The surface this binder covered was built mostly from short stretches of helix and the loops between them, with acidic and aromatic side chains lying close together. It belonged to a contact-dependent growth inhibition system immunity protein from Jatrophihabitans sp. The structures and outcomes I'll describe were computed, so take them as plausible predictions that no experiment has checked.

Here is the target: MKSWNSLKTLLGGYLHEDFADFHGNAWGAVDAFVQNQPEYAPQLRRQITELISASPSEADLERALVVLGLNYLPTADGWDSHRTWLLAVADRVDQLLHTSPAA

And here is the starting minibinder, 83 residues long: SEELEKFREELERELNQAQKPLSEELIRRVKALLADWRRKRGSLSEEEKQQFREQLQAINQQIDAKLAQVVAEGRARFEARVN

Structure prediction before any mutation:
Amino acid sequence: MKSWNSLKTLLGGYLHEDFADFHGNAWGAVDAFVQNQPEYAPQLRRQITELISASPSEADLERALVVLGLNYLPTADGWDSHRTWLLAVADRVDQLLHTSPAA
Amino acid sequence: SEELEKFREELERELNQAQKPLSEELIRRVKALLADWRRKRGSLSEEEKQQFREQLQAINQQIDAKLAQVVAEGRARFEARVN
Repeated sequence: MKSWNSLKTLLGGYLHEDFADFHGNAWGAVDAFVQNQPEYAPQLRRQITELISASPSEADLERALVVLGLNYLPTADGWDSHRTWLLAVADRVDQLLHTSPAA
Repeated sequence: SEELEKFREELERELNQAQKPLSEELIRRVKALLADWRRKRGSLSEEEKQQFREQLQAINQQIDAKLAQVVAEGRARFEARVN
């Protein structure tokens, strides 16, 4: 059975409706998740990849993200699609993991 | 070894099962704080807004500490099995 716990935590606990007031911007919310839950950041990256693979279309991906608690609209923030944005999130997480152990 | 790989998979399942209620607790507590924030934010000073940000950080730190303990205990069991 696939687990989406890290995605749910990011979308509901960090990238929530008031994320700008608490994290500054969407990247701030993602960075806060990785900083606060470093043991689960690799899992988040895997869950993003798995969700994209399980979602044949942009519409399927958007519906899946909404079920997981998404309230952020990437296309209003200049992204071409939810898929493009989510791939960028995975890349950001990977970058943070490769620099995180030094801190 | 195949037995060690099976143990790693079992450990990951246990960590995910422990993560689920903590993730739900985090989301619930964050949403409750945000509801309070929305009711009050128009009347809050910058110092009072900072207190809300600190409360959010405290929720995250408390949940992070519980998750870190679950991981540390699981890793200790795995290492004991390997050695």

Two binder helices made the contacts. Along the first, N16, Q19 and S23 formed hydrogen bonds, L34 and W37 lay against target F22, and K31, R38 and R41 met an acidic patch made of target E17, D18 and D21. The second helix ran from target F22 to target E39 and Y40. This was our initial working design, meaning the best so far, from which each candidate was made and against which it was judged. Mutations always refer to the binder.

The first candidate carried V30T and K31L. The bottom line was far poorer predicted binding. V30 had rested against target H16, and K31 had formed a salt bridge with target E17. The variant could not be placed reliably on the target, so I can only infer that a more polar residue beside the histidine, the missing charge, or both were costly.

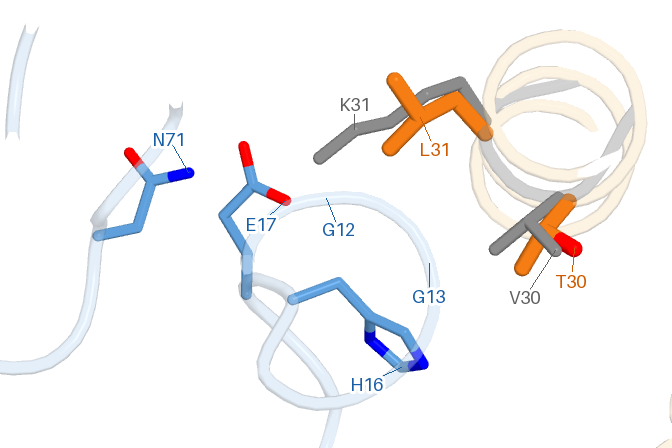
K31L and V30T overlaid on the earlier design's pose, with old side chains in gray, new ones in orange, and target residues including H16 and E17 in blue. The close-ups each come from a single predicted structure, whose polar contacts are dashed; the discussion ignores those that don't recur across predictions.

With L34K and R53L in place, predicted binding was far weaker than for the working design. L34 had nestled among target H16, D18 and F22, while R53 had touched that same phenylalanine and hydrogen-bonded to the backbone of target D21. No dependable complex emerged. A lysine may be hard to bury between rings, even with an acid nearby.

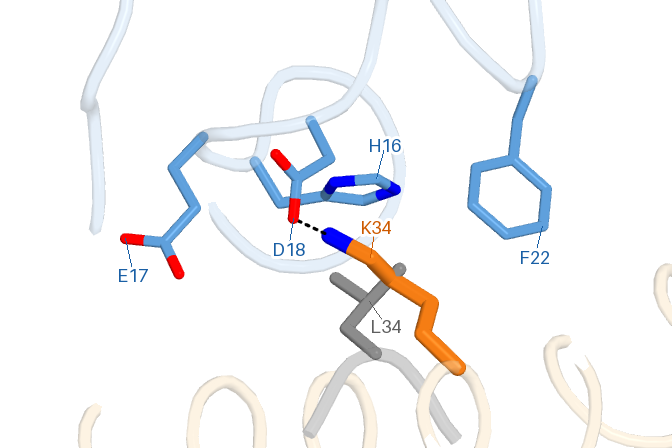
L34K beside target H16, E17, D18 and F22.

Once L15V, K31T, L34S and V71Y were introduced, the binder was predicted to hold on far more loosely. L15 and V71 had contacted target Y40 and E39, respectively, and the new arrangement was uncertain. Serine offers little of leucine's nonpolar surface and threonine cannot form a salt bridge, but any of the four could have contributed.

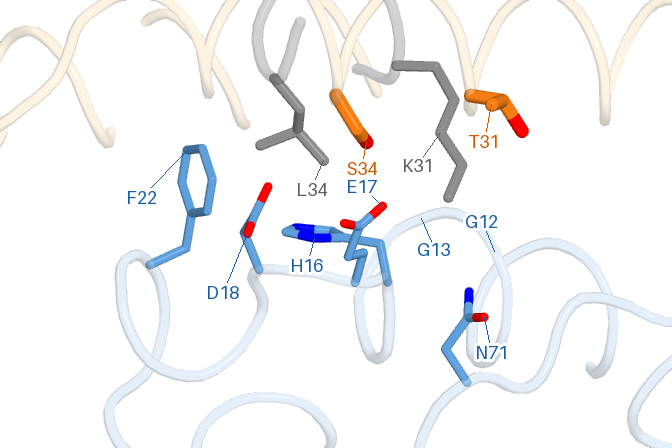
L34S and K31T with target H16, E17, D18 and F22.

The verdict on L26A, I27V, K31M and R53E was much poorer computed binding. L26 had only grazed the target, and I27 had leaned on target K8 and G12. There was no trustworthy structure to inspect, but shortening both plausibly loosened the packing, while the other mutations removed positive charge near the acidic patch.

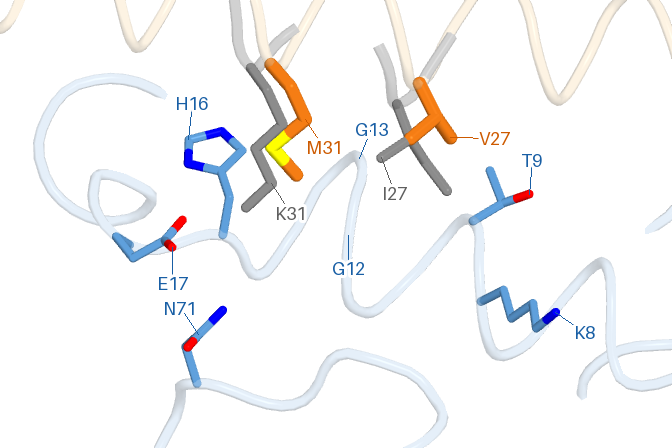
I27V and K31M superimposed on the earlier pose, near target K8, G12, H16 and E17.

With L34Y and L67V, modelled binding was far weaker. L67 had sat against target Q37 and Y40, and the variant found no convincing position. Tyrosine may have been too bulky for the space L34 filled, although this pair could not separate that from the effect of the shorter valine.

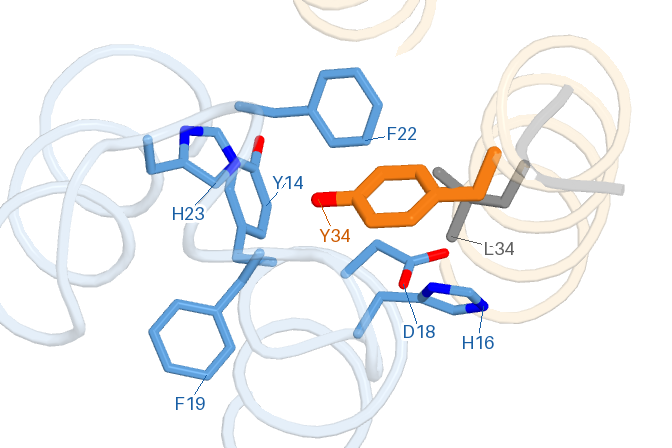
L34Y among target Y14, H16, D18, F22 and H23.

Once N16Y and K31R went in, the binder was expected to bind about as before. Y16 kept the backbone hydrogen bond to target N5 and exchanged a hydrogen bond to target Q43 for packing against target M1, S3 and N5. R31 preserved the salt bridge to target E17. It looked like an even trade, and the working design stayed unchanged.

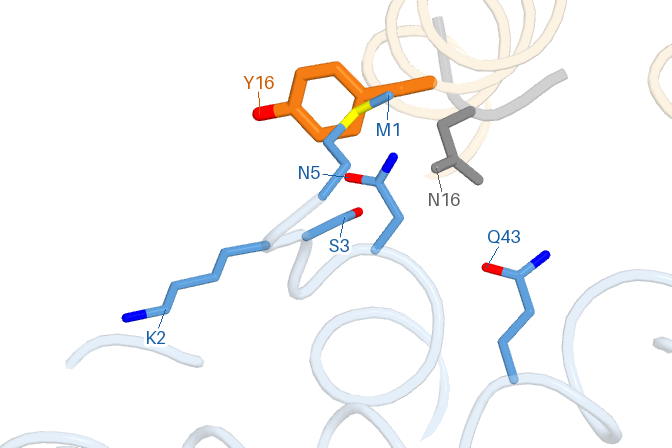
N16Y next to target M1, S3, N5 and Q43.

For L34Y with W37N, the upshot was far poorer predicted binding. W37 had spread across target D18, D21 and F22, an area asparagine is too small to cover. The binder's placement was unresolved, but both mutations altered residues lying on target F22, which suggests that this packing mattered.

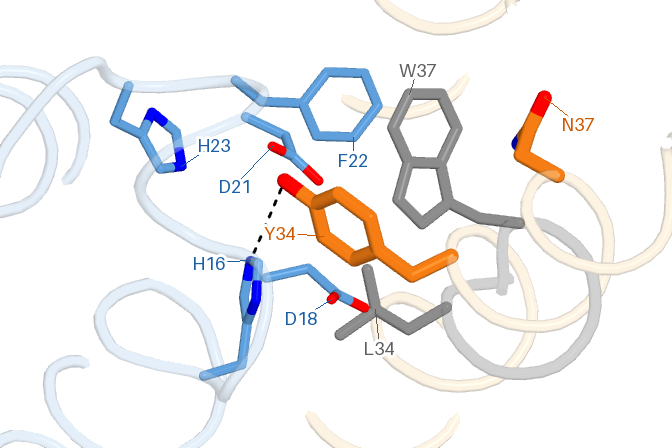
L34Y and W37N facing target H16, D18, D21 and F22.

With L15M, L26M, R38P and L56R together, computed binding was far weaker. R38 had paired with target E17 and D18, and L56 had touched target F22. Lacking a reliable complex, we have only chemistry to go on: proline removes the charge and tends to break a helix, while arginine puts a charge where a nonpolar contact had been.

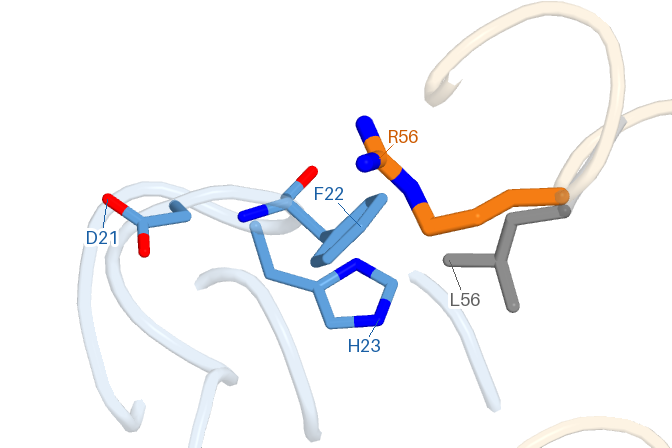
L56R laid onto the earlier pose, beside target D21, F22 and H23.

Once E12R and L26F were made, the predicted grip was about the same. R12 gave up a salt bridge with target R46 and lay against it, positive beside positive. F26 packed against target T9, G13 and Y14, where leucine had hardly reached. A gain may have offset a loss, or neither mattered much. Neither mutation was kept.

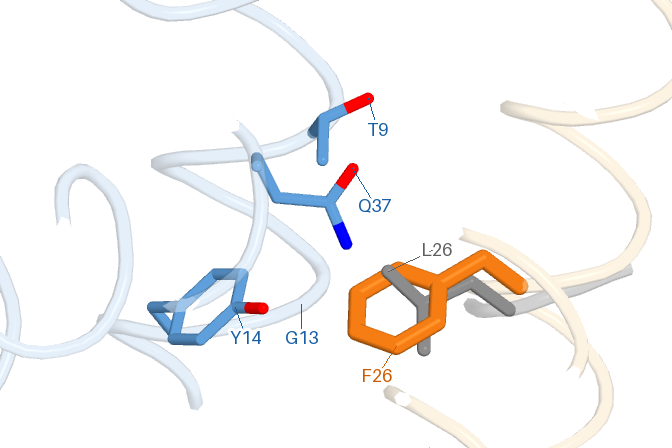
L26F with target T9, G13, Y14 and Q37.

The bottom line on L26N and L67V was far poorer modelled binding. Both leucines had been near target Q37, with L26 also brushing target T9 and Y14. The new contacts could not be established. One possibility is that asparagine was shut away from water without a good hydrogen-bonding partner.

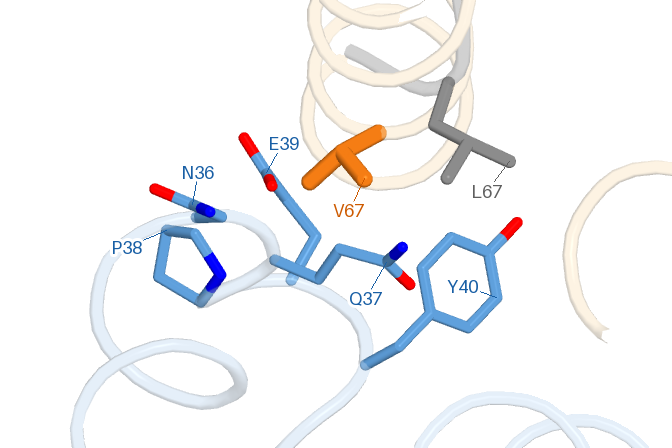
L67V overlaid on the earlier pose, near target Q37, E39 and Y40.

With L15N and R41K in place, predicted binding was stronger than for the working design. Position 15 lost its backbone hydrogen bond to target Y40 and made no lasting contact. K41 paired with target D21 alone, where arginine had also reached D18. Binder L26 did settle against target T9, but the contacts don't really explain the gain. This candidate became the working design.

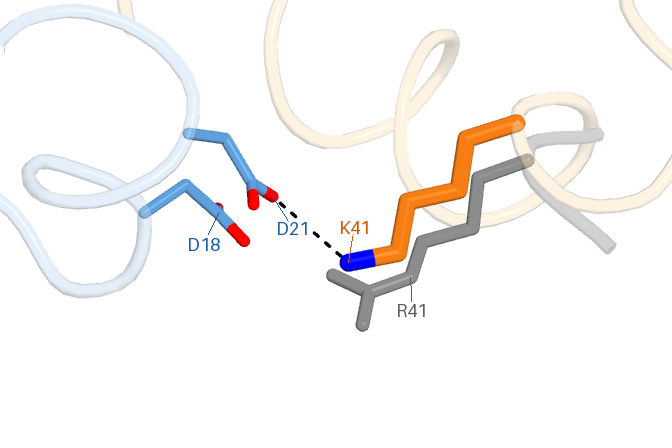
R41K opposite target D18 and D21.

Once K20L, I63L, D64E and A68I were added, the binder was predicted to bind about as before. L20 and I68 made fuller contact with target N5 and E39, respectively, while position 63 stayed off the interface. D64 had touched target P38, and E64 also reached target Q37 and E39, hydrogen-bonding to the latter's backbone. Repulsion between the two glutamates may have cancelled the extra contact. The set was not carried forward.

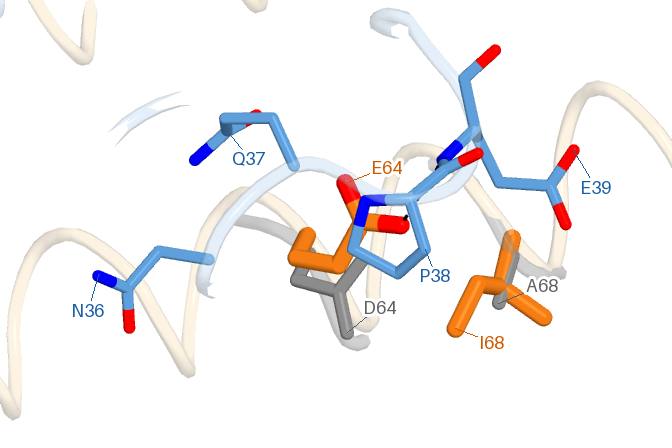
D64E and A68I along target N36, Q37, P38 and E39.

The verdict on E12V, L26P, V30R and L67F was far poorer predicted binding. E12 had formed a salt bridge with target R46, L26 had rested on target T9, V30 had brushed target G12, G13 and H16, and L67 had lain against target E39 and Y40. The variant's position on the target was uncertain. Proline may have distorted the first helix, and the larger arginine and phenylalanine may have crowded the interface, but no single mutation could be blamed.

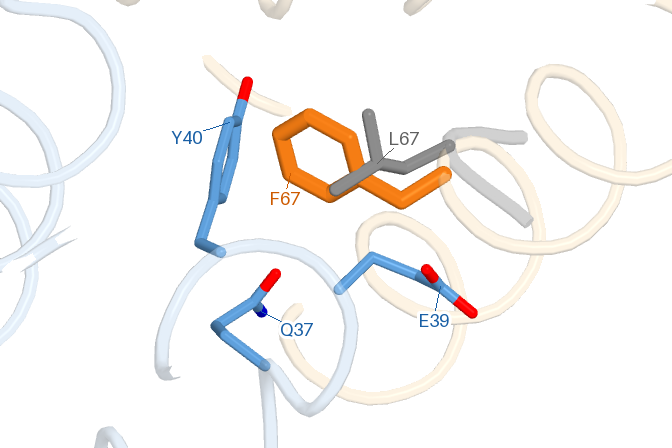
L67F superimposed on the earlier pose, beside target Q37, E39 and Y40.

With D64G and L67V in place, computed binding was stronger. Glycine gave up the contact with target P38, and valine kept target Y40 while letting go of E39. Removing an acid near that glutamate may have helped, or smaller residues may have let the second helix sit differently. Notice that L67V had also appeared in two candidates predicted to bind much more weakly, so its company evidently mattered. Both mutations entered the working design.

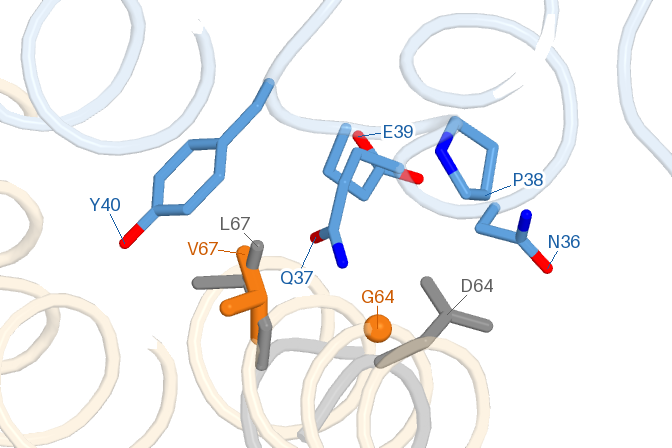
L67V and D64G beside target N36 through Y40.

Once Q19R, K20Q, K31T and V71K went in, the binder was expected to bind more loosely. R19 retained glutamine's contacts with target Y40, position 20 still only skimmed target N5, and K71 added a salt bridge to target E39. K31, by now only lightly engaged, became a threonine with no stable contact. Binder S23 also exchanged its hydrogen bond to target Y40 for a backbone one. No clear cause stood out, and a new salt bridge was not enough to carry the set.

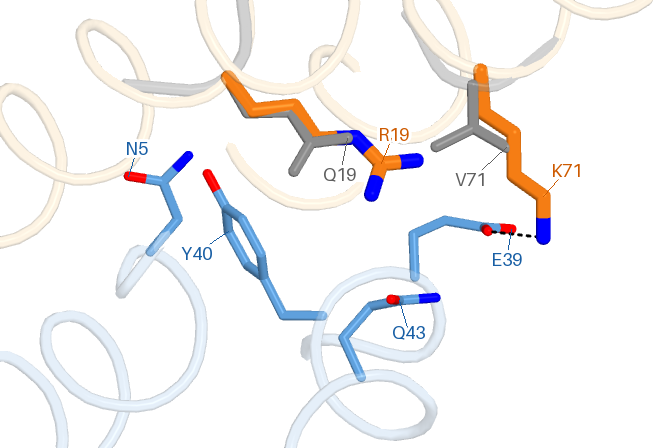
Q19R and V71K with target N5, E39, Y40 and Q43.

For S23L and W37K, the upshot was far poorer modelled binding. S23 had hydrogen-bonded to target T9, Y40 and the backbone of N5, whereas leucine simply pressed against target N5 and K8. K37 formed salt bridges with target D18 and D21 and still touched F22. Those charge pairs apparently could not make up for losing the serine's hydrogen bonds, the broad tryptophan ring, or both.

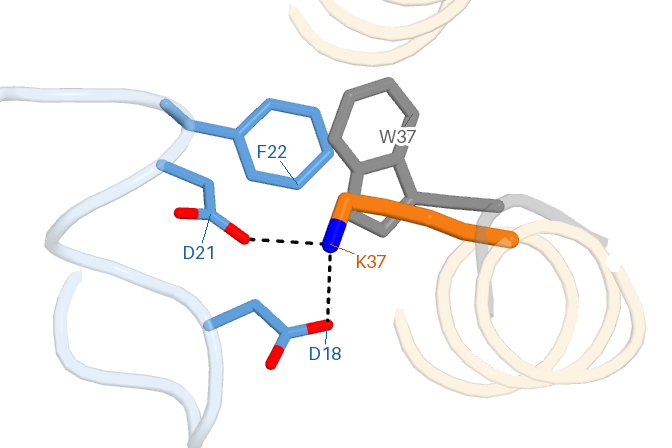
W37K against target D18, D21 and F22.

With E12N, E24D, F52R and Q57F in place, predicted binding was essentially unchanged. The salt bridge to target R46 disappeared, while D24 formed one with target K8. Position 52 stayed at the fringe of target F22, and F57 replaced a hydrogen bond to target N36 with packing. These exchanges seemed to balance, and none was retained.

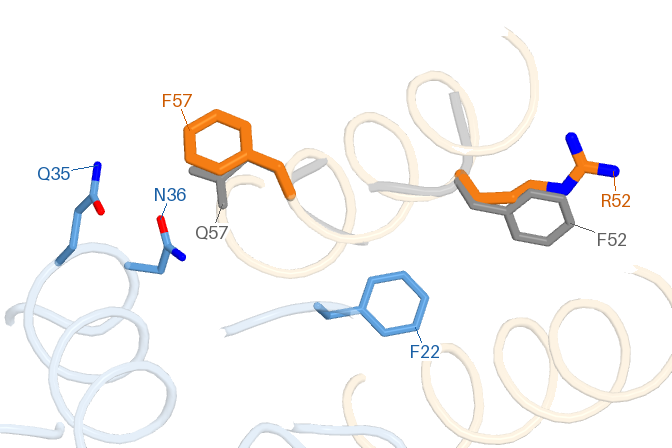
Q57F and F52R near target F22, Q35 and N36.

Once N16H and Q61K were introduced, computed binding was about level with the working design. Histidine reproduced asparagine's packing against target S3 and its backbone hydrogen bond to target N5, and position 61 still scarcely reached target N36. So little changed at the interface that a tie made sense, and the working design stood.

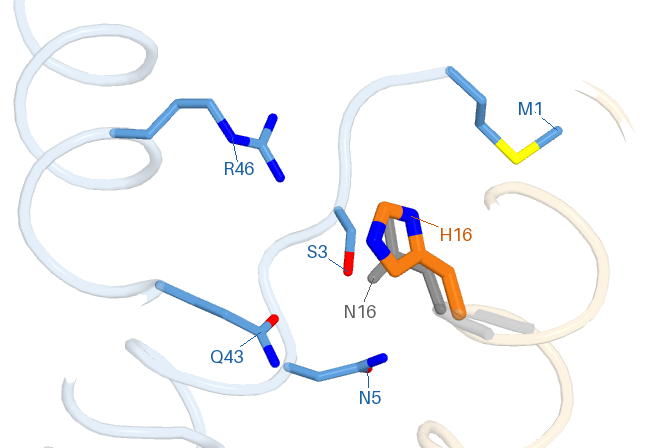
N16H beside target S3, N5 and Q43.

The bottom line on N15L, N60Y, V67L and Q69A was improved predicted binding. N60 had contacted target Y14, N36 and Q37. Y60 packed among target Y14, H23 and N36 and hydrogen-bonded to target H23 and the backbone of G13, the sort of site that suits a ring with a polar tip. The restored L67 touched target Q37 and Y40, with a backbone hydrogen bond to the latter, while positions 15 and 69 had no persistent contact before or after. The tyrosine is an attractive explanation, but it was never tested alone. All four mutations were kept.

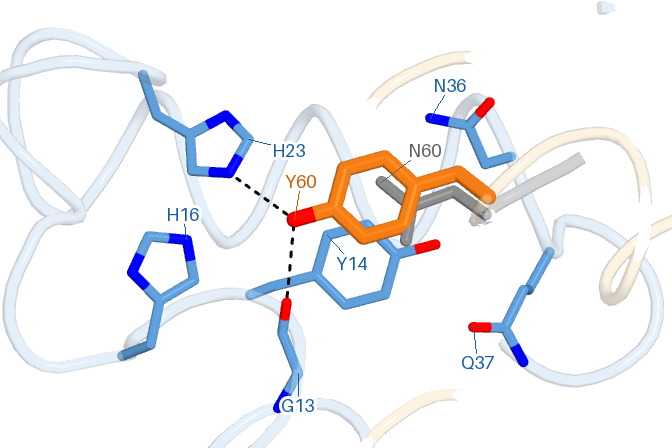
N60Y among target G13, Y14, H23 and N36.

That candidate was the best overall, and this is its sequence: SEELEKFREELERELNQAQKPLSEELIRRVKALLADWRRKKGSLSEEEKQQFREQLQAIYQQIGAKLAAVVAEGRARFEARVN

Its predicted binding was far better than that of the start, and its interface was modelled with confidence. Because positions 15 and 67 had returned to leucine, it differed from the start only by R41K, N60Y, D64G and Q69A.

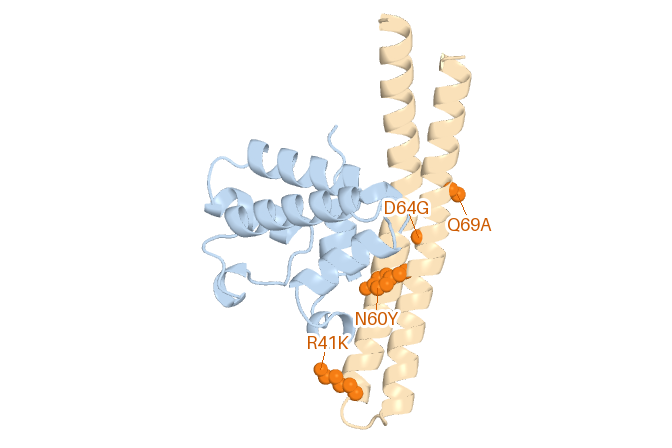
The whole final complex, with the target in pale blue, the binder in pale orange, and side chains that differ from the start as orange spheres.

So what did this target want from a binder? The predictions favored nonpolar cover around target F22, supplied by binder L34, W37 and L56, with R53 alongside. Every candidate that replaced one of these fared far worse, though always with other mutations present. Beside that cluster, the favored designs kept positive side chains at binder positions 38 and 41, facing target E17, D18 and D21.

Along the rest of the first helix, the predictions favored hydrophobic residues at 26, 27 and 30, over target T9, G12, G13 and H16, and hydrogen-bonding residues such as binder Q19 and the small S23. On the second helix, the best combination had tyrosine at 60, glycine in place of the acid at 64, and aliphatic side chains at 67 and 71 near target E39 and Y40. Binder positions 12 and 16 appeared more forgiving.

The predictions argued against proline within the first helix, against charged, polar or bulkier replacements for binder L34, and against giving up close packing and hydrogen bonds merely to gain a salt bridge.